The target is the antitoxin Xre/MbcA/ParS-like toxin-binding domain-containing protein from a Halomonas species.

Target sequence: MSISARKAVINSGEWLSAAQITELADPSASDPSAQPNRWKKKGQIFAIKHNGVNYYPGFALDSTAGYRPLKAVKEIIDIFKSTKGSWEMAFWFQSSNSWLGGLKPQNLLANDAQSVIFAARKEVEEIVHG

Starting nanobody, numbered sequentially along the chain: QVQLVESGGGLVQAGGSLRLSCAASGRSFRVYVMAWFRQAPGKEREFVAAVFLGSPINYADSVKGRFTISRDNAKNTVFLQMNSLKPEDTAVYYCAAGRSPLGADNPDNADYWGQGTQVTVSS

Here is the predicted structure of the unmutated complex.
């Protein structure tokens, strides 16, 4: 992925370290990296790696449920796992999407997860068929 | 809402030192990446240093070895210790807060800004 595309991802929204997520969710936690790392290992969220550090998409976290990953994120990761790496998935989330009427998937994920899932399936169909 | 207030600026001779402070008010200060930027007359605002929790993330090359960023999370305060000051360090220094450690050196990623404090280094 190009340098300019990575810059677009970085500038498109909040990319949080595990320590930041823990500070938001439970500032008294003794191990600030344990829970986000576990979610990533279970495929419940993805991270982009930059200079050896994992950063998690703030748009994929549910601030009303202890900053746990939104349930739809696992399904979207599963849809993309054979076609997109983490940076390419991040770029898709911040890009205007014609299946979403020109809106960005990251802006709809919390409130219209089914439309974002549909758009992810259409994206994979376009890669495979055309 | 986060409000940021800088202090500690002033006039100092070349080779001298100053310590800037940035007092933050508002919820969840610890979640923010805190940064210092500076702007000299006729120049673009430039990155100086950033810190997350208690660890520096990055320094501009022009200040490495001379400036030290730190923070006291219990007091919601960020500091910039500036040693071996040069006339080219003359600028308004701004405290900034953002949520993303990636791109902390990009002023467009800051959510909140202080009013600035003037630092003038005489030759």
């Amino acid at each position: 992925m190009s340098i300019s595309a990575r810059k677009a991802v970085i500038n498109s929204g909040e990319w949080l370290s595990a320590a930041q997520i823990t500070e938001l969710a439970d500032p008294s936690a003794s191990d600030p990296s344990a829970q986000p790392n576990r979610w990533k290992k279970k495929g419940q969220i993805f991270a982009i790696k930059h200079n050896g550090v994992n950063y998690y998409p703030g748009f994929a976290l549910d601030s009303t449920a202890g900053y746990r990953p939104l349930k739809a994120v696992k399904e979207i990761i599963d849809i993309f796992k054979s076609t997109k790496g983490s940076w390419e998935m991040a770029f898709w989330f911040q890009s205007s999407n014609s299946w979403l009427g020109g809106l960005k998937p990251q802006n709809l994920l919390a409130n219209d997860a089914q439309s974002v899932i549909f758009a992810a399936r259409k994206e994979v169909e376009e890669i495979v068929h055309g | 809402q986060v409000q940021l207030v800088e202090s500690g600026g002033g006039l100092v001779q070349a080779g001298g030192s100053l310590r800037l402070s940035c007092a933050a008010s508002g919820r969840s200060f610890r979640v923010y990446v805190m940064a210092w930027f500076r702007q000299a007359p006729g120049k673009e605002r430039e990155f100086v240093a950033a810190v997350f929790l208690g660890s520096p993330i990055n320094y501009a090359d022009s200040v490495k070895g001379r400036f030290t960023i730190s923070r006291d999370n219990a007091k919601n305060t960020v500091f910039l210790q500036m040693n071996s000051l040069k006339p080219e360090d003359t600028a308004v220094y701004y405290c900034a807060a953002g949520r993303s450690p990636l791109g902390a050196d990009n002023p467009d990623n800051a959510d909140y800004w202080g009013q600035g404090t003037q630092v003038t280094v005489s030759s």

All structures and outcomes here are computed predictions, plausible but untested by experiment.

Problem 1. How does R30L+L102I, in the binder's CDR1 and CDR3, affect the starting design?

Solution. The pair is predicted to destabilize the complex. It removes a positive charge and reshapes a hydrophobic side chain, but neither design has a reliable placement on the target, so contacts cannot explain the result. The start remains the working design.

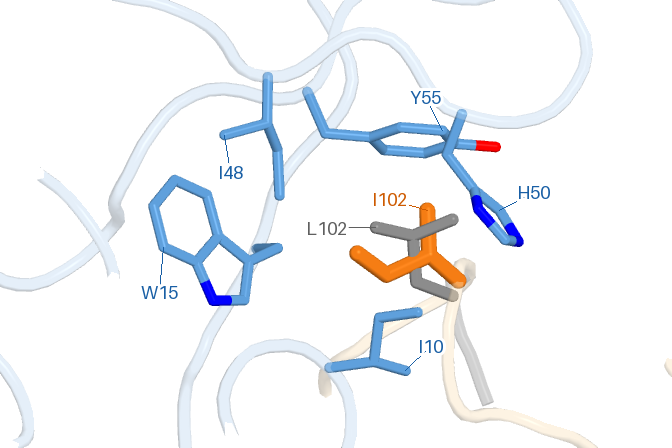
L102I is shown with the old side chain gray, the new one orange, and target I10, W15, I48, H50 and Y55 blue. Here and below, any dashes link polar atoms that lie close in one sampled model; the text follows the consensus of the predictions, so the two can differ.

Problem 2. What does F52K do in CDR2?

Solution. Trading the aromatic ring for a flexible, charged chain is predicted to destabilize the complex. The binder's position is still uncertain, leaving the cause open, and the edit is dropped.

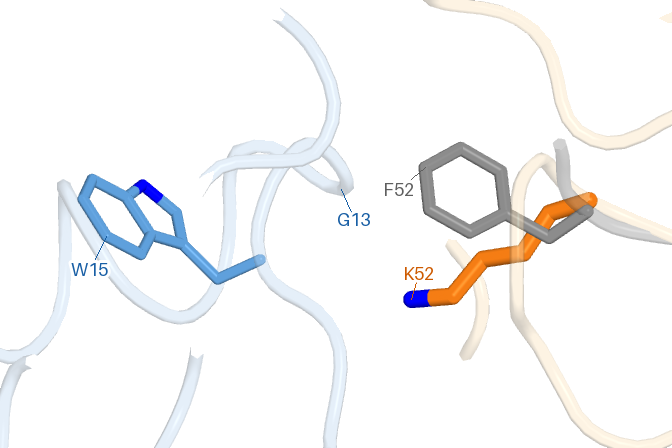
F52K appears with target G13 and W15, the old binder overlaid on the new pose.

Problem 3. What follows from F52N+S100I, in CDR2 and CDR3?

Solution. This variant is also predicted to destabilize the complex and is set aside. One site becomes more polar and the other more hydrophobic, with no dependable interface on which to judge either.

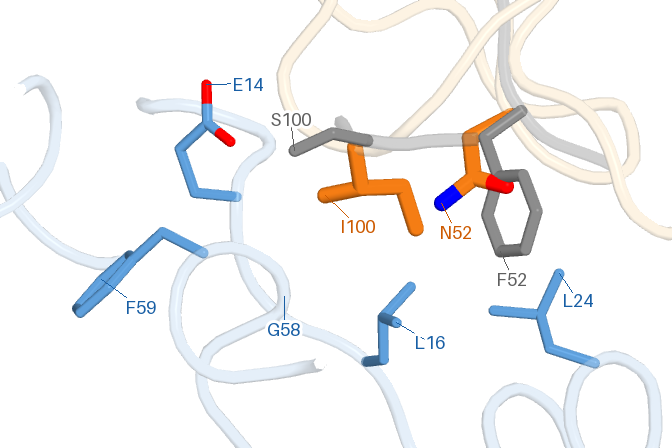
F52N+S100I appears with target E14, L16, L24 and F59, the old binder overlaid on the new pose.

Problem 4. How does CDR3 respond to R99W+D111L?

Solution. These edits are predicted to stabilize the complex, and both enter the working design. A defined interface emerges: binder W99 lies against target L16 and L24, with a backbone hydrogen bond to target Q20. Binder L111 makes no consistent contact. A large ring covering two leucines plausibly anchors the loop, although the edits came together and neither can take sole credit.

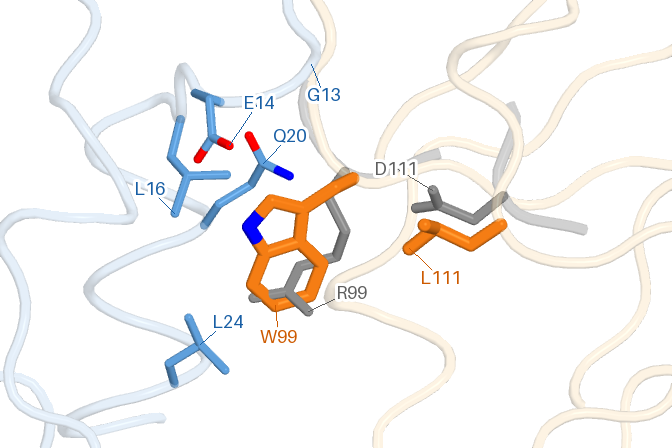
R99W+D111L is drawn with target G13, E14, L16, Q20 and L24.

Problem 5. What is the effect of R30S+F52K, in CDR1 and CDR2?

Solution. The combination is predicted to destabilize the complex greatly. In the working design, binder R30 forms a salt bridge with target E23, while binder F52 rests on target A19 and Q20. The variant has no clear placement. Serine cannot supply the charge and lysine lacks the flat ring, so either loss could contribute. Neither edit is kept.

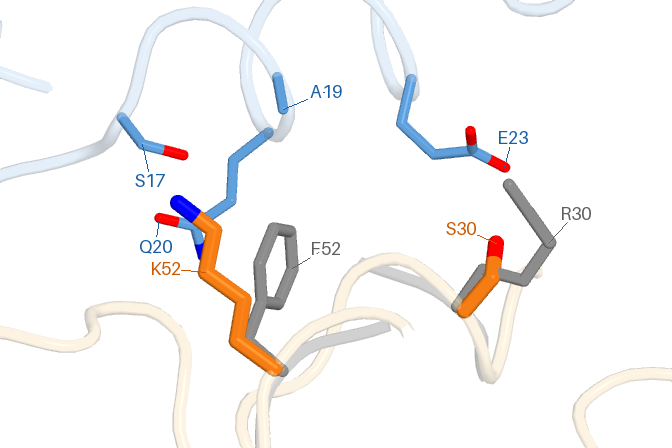
R30S+F52K is overlaid on the earlier design's pose, beside target S17, A19, Q20 and E23.

Problem 6. What happens with P101D in CDR3?

Solution. Aspartate is predicted to destabilize the complex, so proline stays. Binder P101 sits against target Q20 and Y55, and after the edit the binding arrangement becomes uncertain. The ring probably provides both nonpolar contact and loop stiffness that a carboxylate side chain cannot.

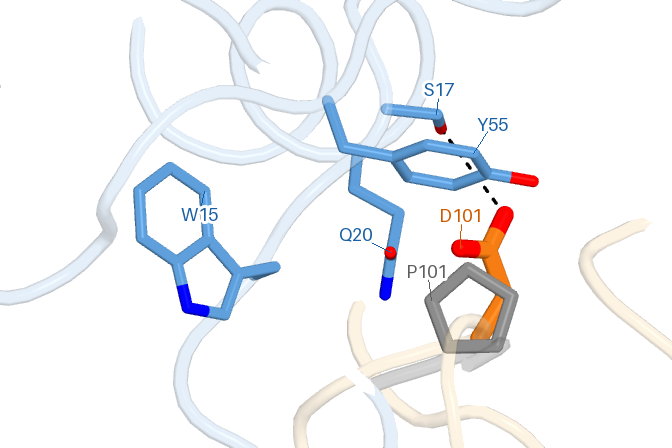
P101D is shown among target W15, S17, Q20 and Y55.

Problem 7. How does the neighboring edit S100P fare?

Solution. It is predicted to destabilize the complex severely and is discarded. Binder S100 fits against target G13 and W15 and hydrogen-bonds to the W15 backbone, whereas the variant cannot be placed reliably. Proline has neither a hydroxyl nor a backbone NH and restricts the loop, any of which might spoil this close approach.

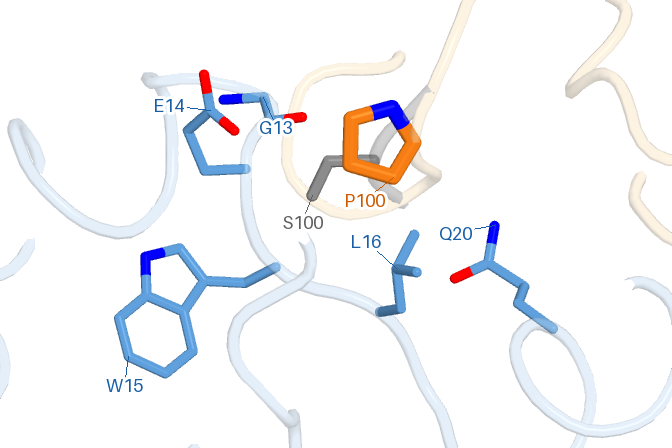
S100P is drawn with target G13, E14, W15, L16 and Q20.

Problem 8. What comes of L53V+N109Q, in CDR2 and CDR3?

Solution. Together they are predicted to destabilize the complex, and neither is retained. Binder L53 only grazes target A19, while binder N109 contacts target G13 and hydrogen-bonds to the backbone of target N11. No trustworthy interface remains afterward. Glutamine's extra carbon may misplace the amide, but a cost from the shorter valine cannot be excluded.

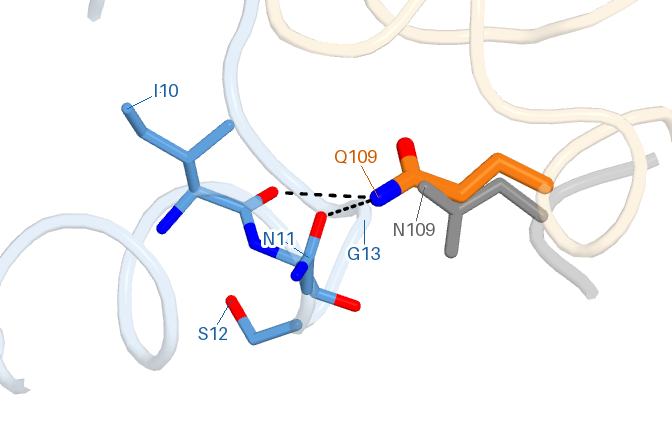
N109Q appears beside target I10, N11, S12 and G13.

Problem 9. What does G103R do in CDR3?

Solution. Arginine here is predicted to destabilize the complex, so glycine remains. Binder G103 brushes target I10 and N11, and the variant's position is unresolved. A long side chain may crowd this spot, or the loop may need glycine's backbone freedom.

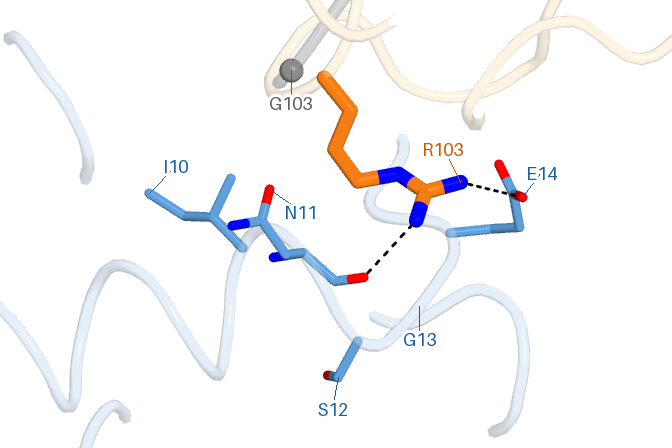
G103R is shown with target residues I10 through E14.

Problem 10. How does F52L in CDR2 compare with the working design?

Solution. It is predicted to stabilize the complex greatly and is carried forward. Binder F52 contacts target A19 and Q20. Its replacement keeps the Q20 contact, while neighboring binder L53 now settles against target A19. The smaller nonpolar side chain seems to let the loop fit this target helix better.

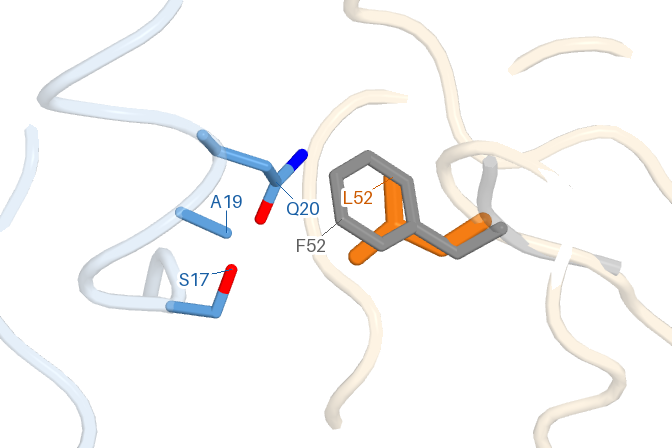
F52L is drawn beside target S17, A19 and Q20.

Problem 11. What is the result of N106R in CDR3?

Solution. The edit is predicted to stabilize the complex and joins the working design. Binder N106 scarcely reaches target N11, whereas R106 lies against it. Greater reach is the likely benefit, since no salt bridge appears for the new charge.

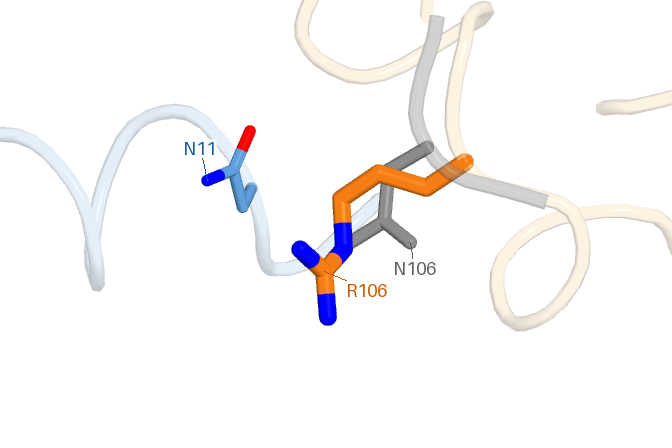
N106R is shown with target N11.

Problem 12. What does S100N+R106D do within CDR3?

Solution. This pair is predicted to destabilize the complex sharply and is dropped. Beforehand, binder S100 contacts target G13 and W15, bonding to the latter's backbone, and binder R106 meets target N11. Afterward the binder has no well-defined position. Asparagine may be too bulky for the serine site, and aspartate too short at 106, but their effects cannot be separated.

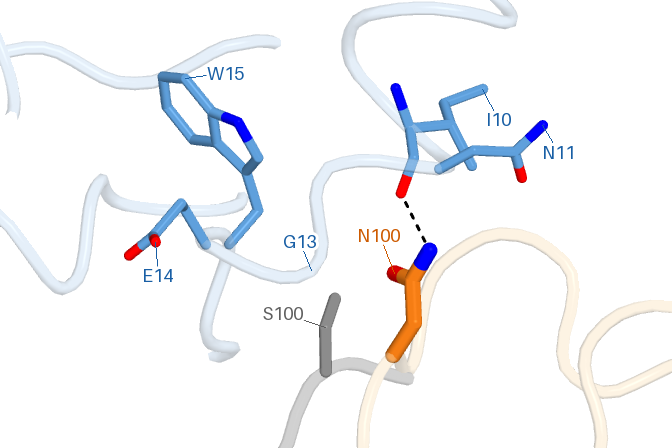
S100N appears with target I10, N11, G13, E14 and W15.

Problem 13. What happens when L52F returns phenylalanine to CDR2?

Solution. The reversal is predicted to destabilize the complex strongly, so leucine stays. Both side chains contact target Q20, and the contacts alone do not explain the gap. The result does agree with the earlier preference for leucine, now with binder R106 present.

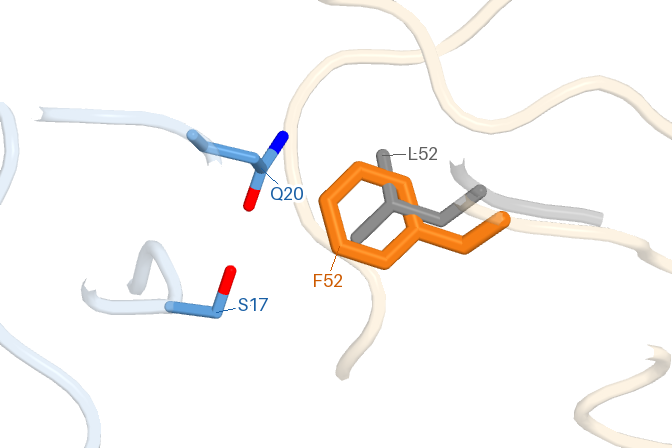
L52F is drawn beside target S17 and Q20.

Problem 14. How does R30L in CDR1 behave on its own?

Solution. It is predicted to destabilize the complex by a wide margin and is not kept. Leucine still touches target E23 but cannot form arginine's salt bridge. Elsewhere, binder V31 loses its packing against target Q20, and binder N109 its hydrogen bond to the target N11 backbone, while binder P101 gains contact with target Q20. The charge pair therefore appears to help position the wider interface.

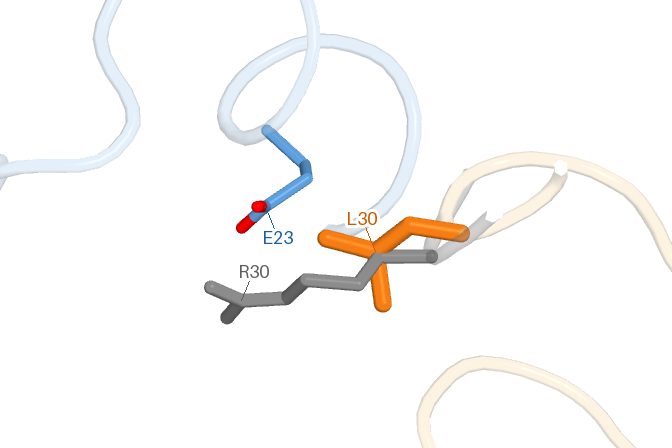
R30L is shown with target E23.

Problem 15. What follows from V31K in CDR1?

Solution. Lysine is predicted to destabilize the complex, and valine is retained. Binder V31 nestles among target Q20, E23 and L24. K31 preserves the backbone hydrogen bond to Q20 but packs only against L24, and forms no salt bridge with E23. Compact nonpolar shape seems to matter more here than a charge opposite to that of the nearby glutamate.

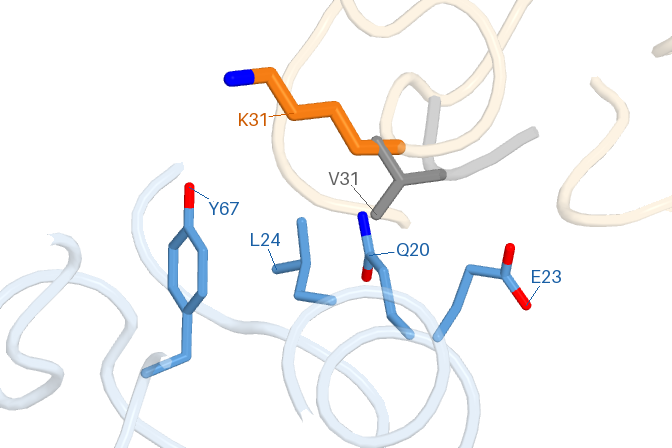
V31K appears with target Q20, E23, L24 and Y67.

Problem 16. What does L102I in CDR3 do by itself?

Solution. The swap is predicted to destabilize the complex, leaving the working design unchanged. Both isomers contact target I10, W15, H50 and Y55, so no lost partner accounts for it. Isoleucine branches nearer the backbone and may fit this largely aromatic patch less comfortably.

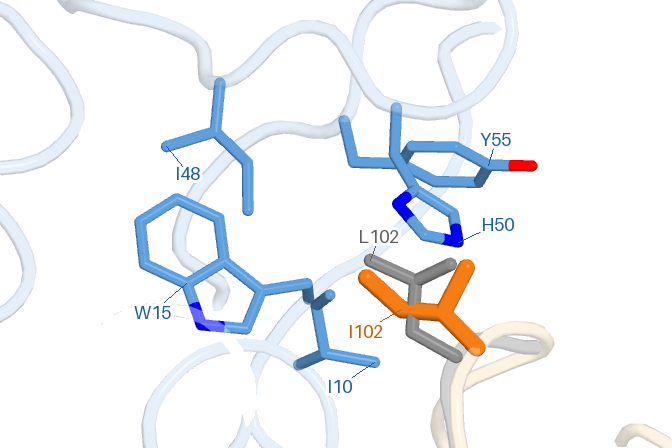
L102I is drawn among target I10, W15, I48, H50 and Y55.

The best design overall carries F52L+R99W+N106R+D111L, which together are predicted to stabilize the complex greatly relative to the start, with a confidently modelled interface.

Final sequence: QVQLVESGGGLVQAGGSLRLSCAASGRSFRVYVMAWFRQAPGKEREFVAAVLLGSPINYADSVKGRFTISRDNAKNTVFLQMNSLKPEDTAVYYCAAGWSPLGADRPDNALYWGQGTQVTVSS

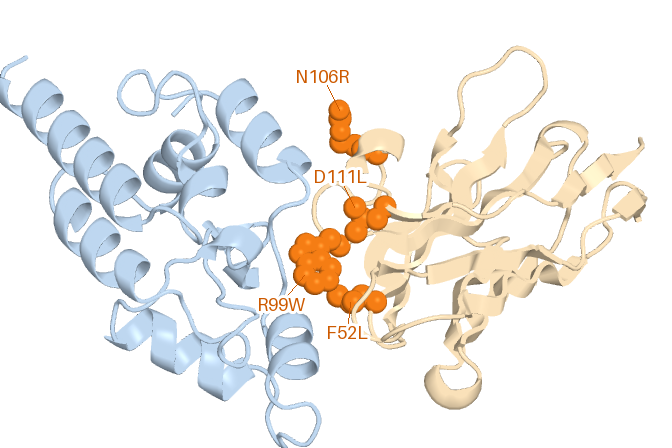
The whole final complex shows the target in pale blue, the binder in pale orange, and side chains that differ from the start as orange spheres.

Against this target, the predictions favor a CDR3 that combines hydrophobic packing with hydrogen bonds to the target's backbone. Binder W99 covers target L16 and L24, though its benefit is seen only together with binder L111. Binder P101 meets target Y55, and binder L102 suits the patch around target W15 and H50. Small polar S100 and N109 on the binder bond to the backbone of target W15 and N11 respectively, while the long binder R106 reaches target N11.

Along the target helix from A19 to L24, the predictions favor a binder with positive R30 facing target E23, compact V31, and leucines at 52 and 53. They argue against removing that salt bridge, and against lysine at binder position 31, phenylalanine or lysine at 52, proline at 100, aspartate at 101 and arginine at 103. Even isoleucine at 102 is disfavored, suggesting that shape matters here as well as hydrophobicity.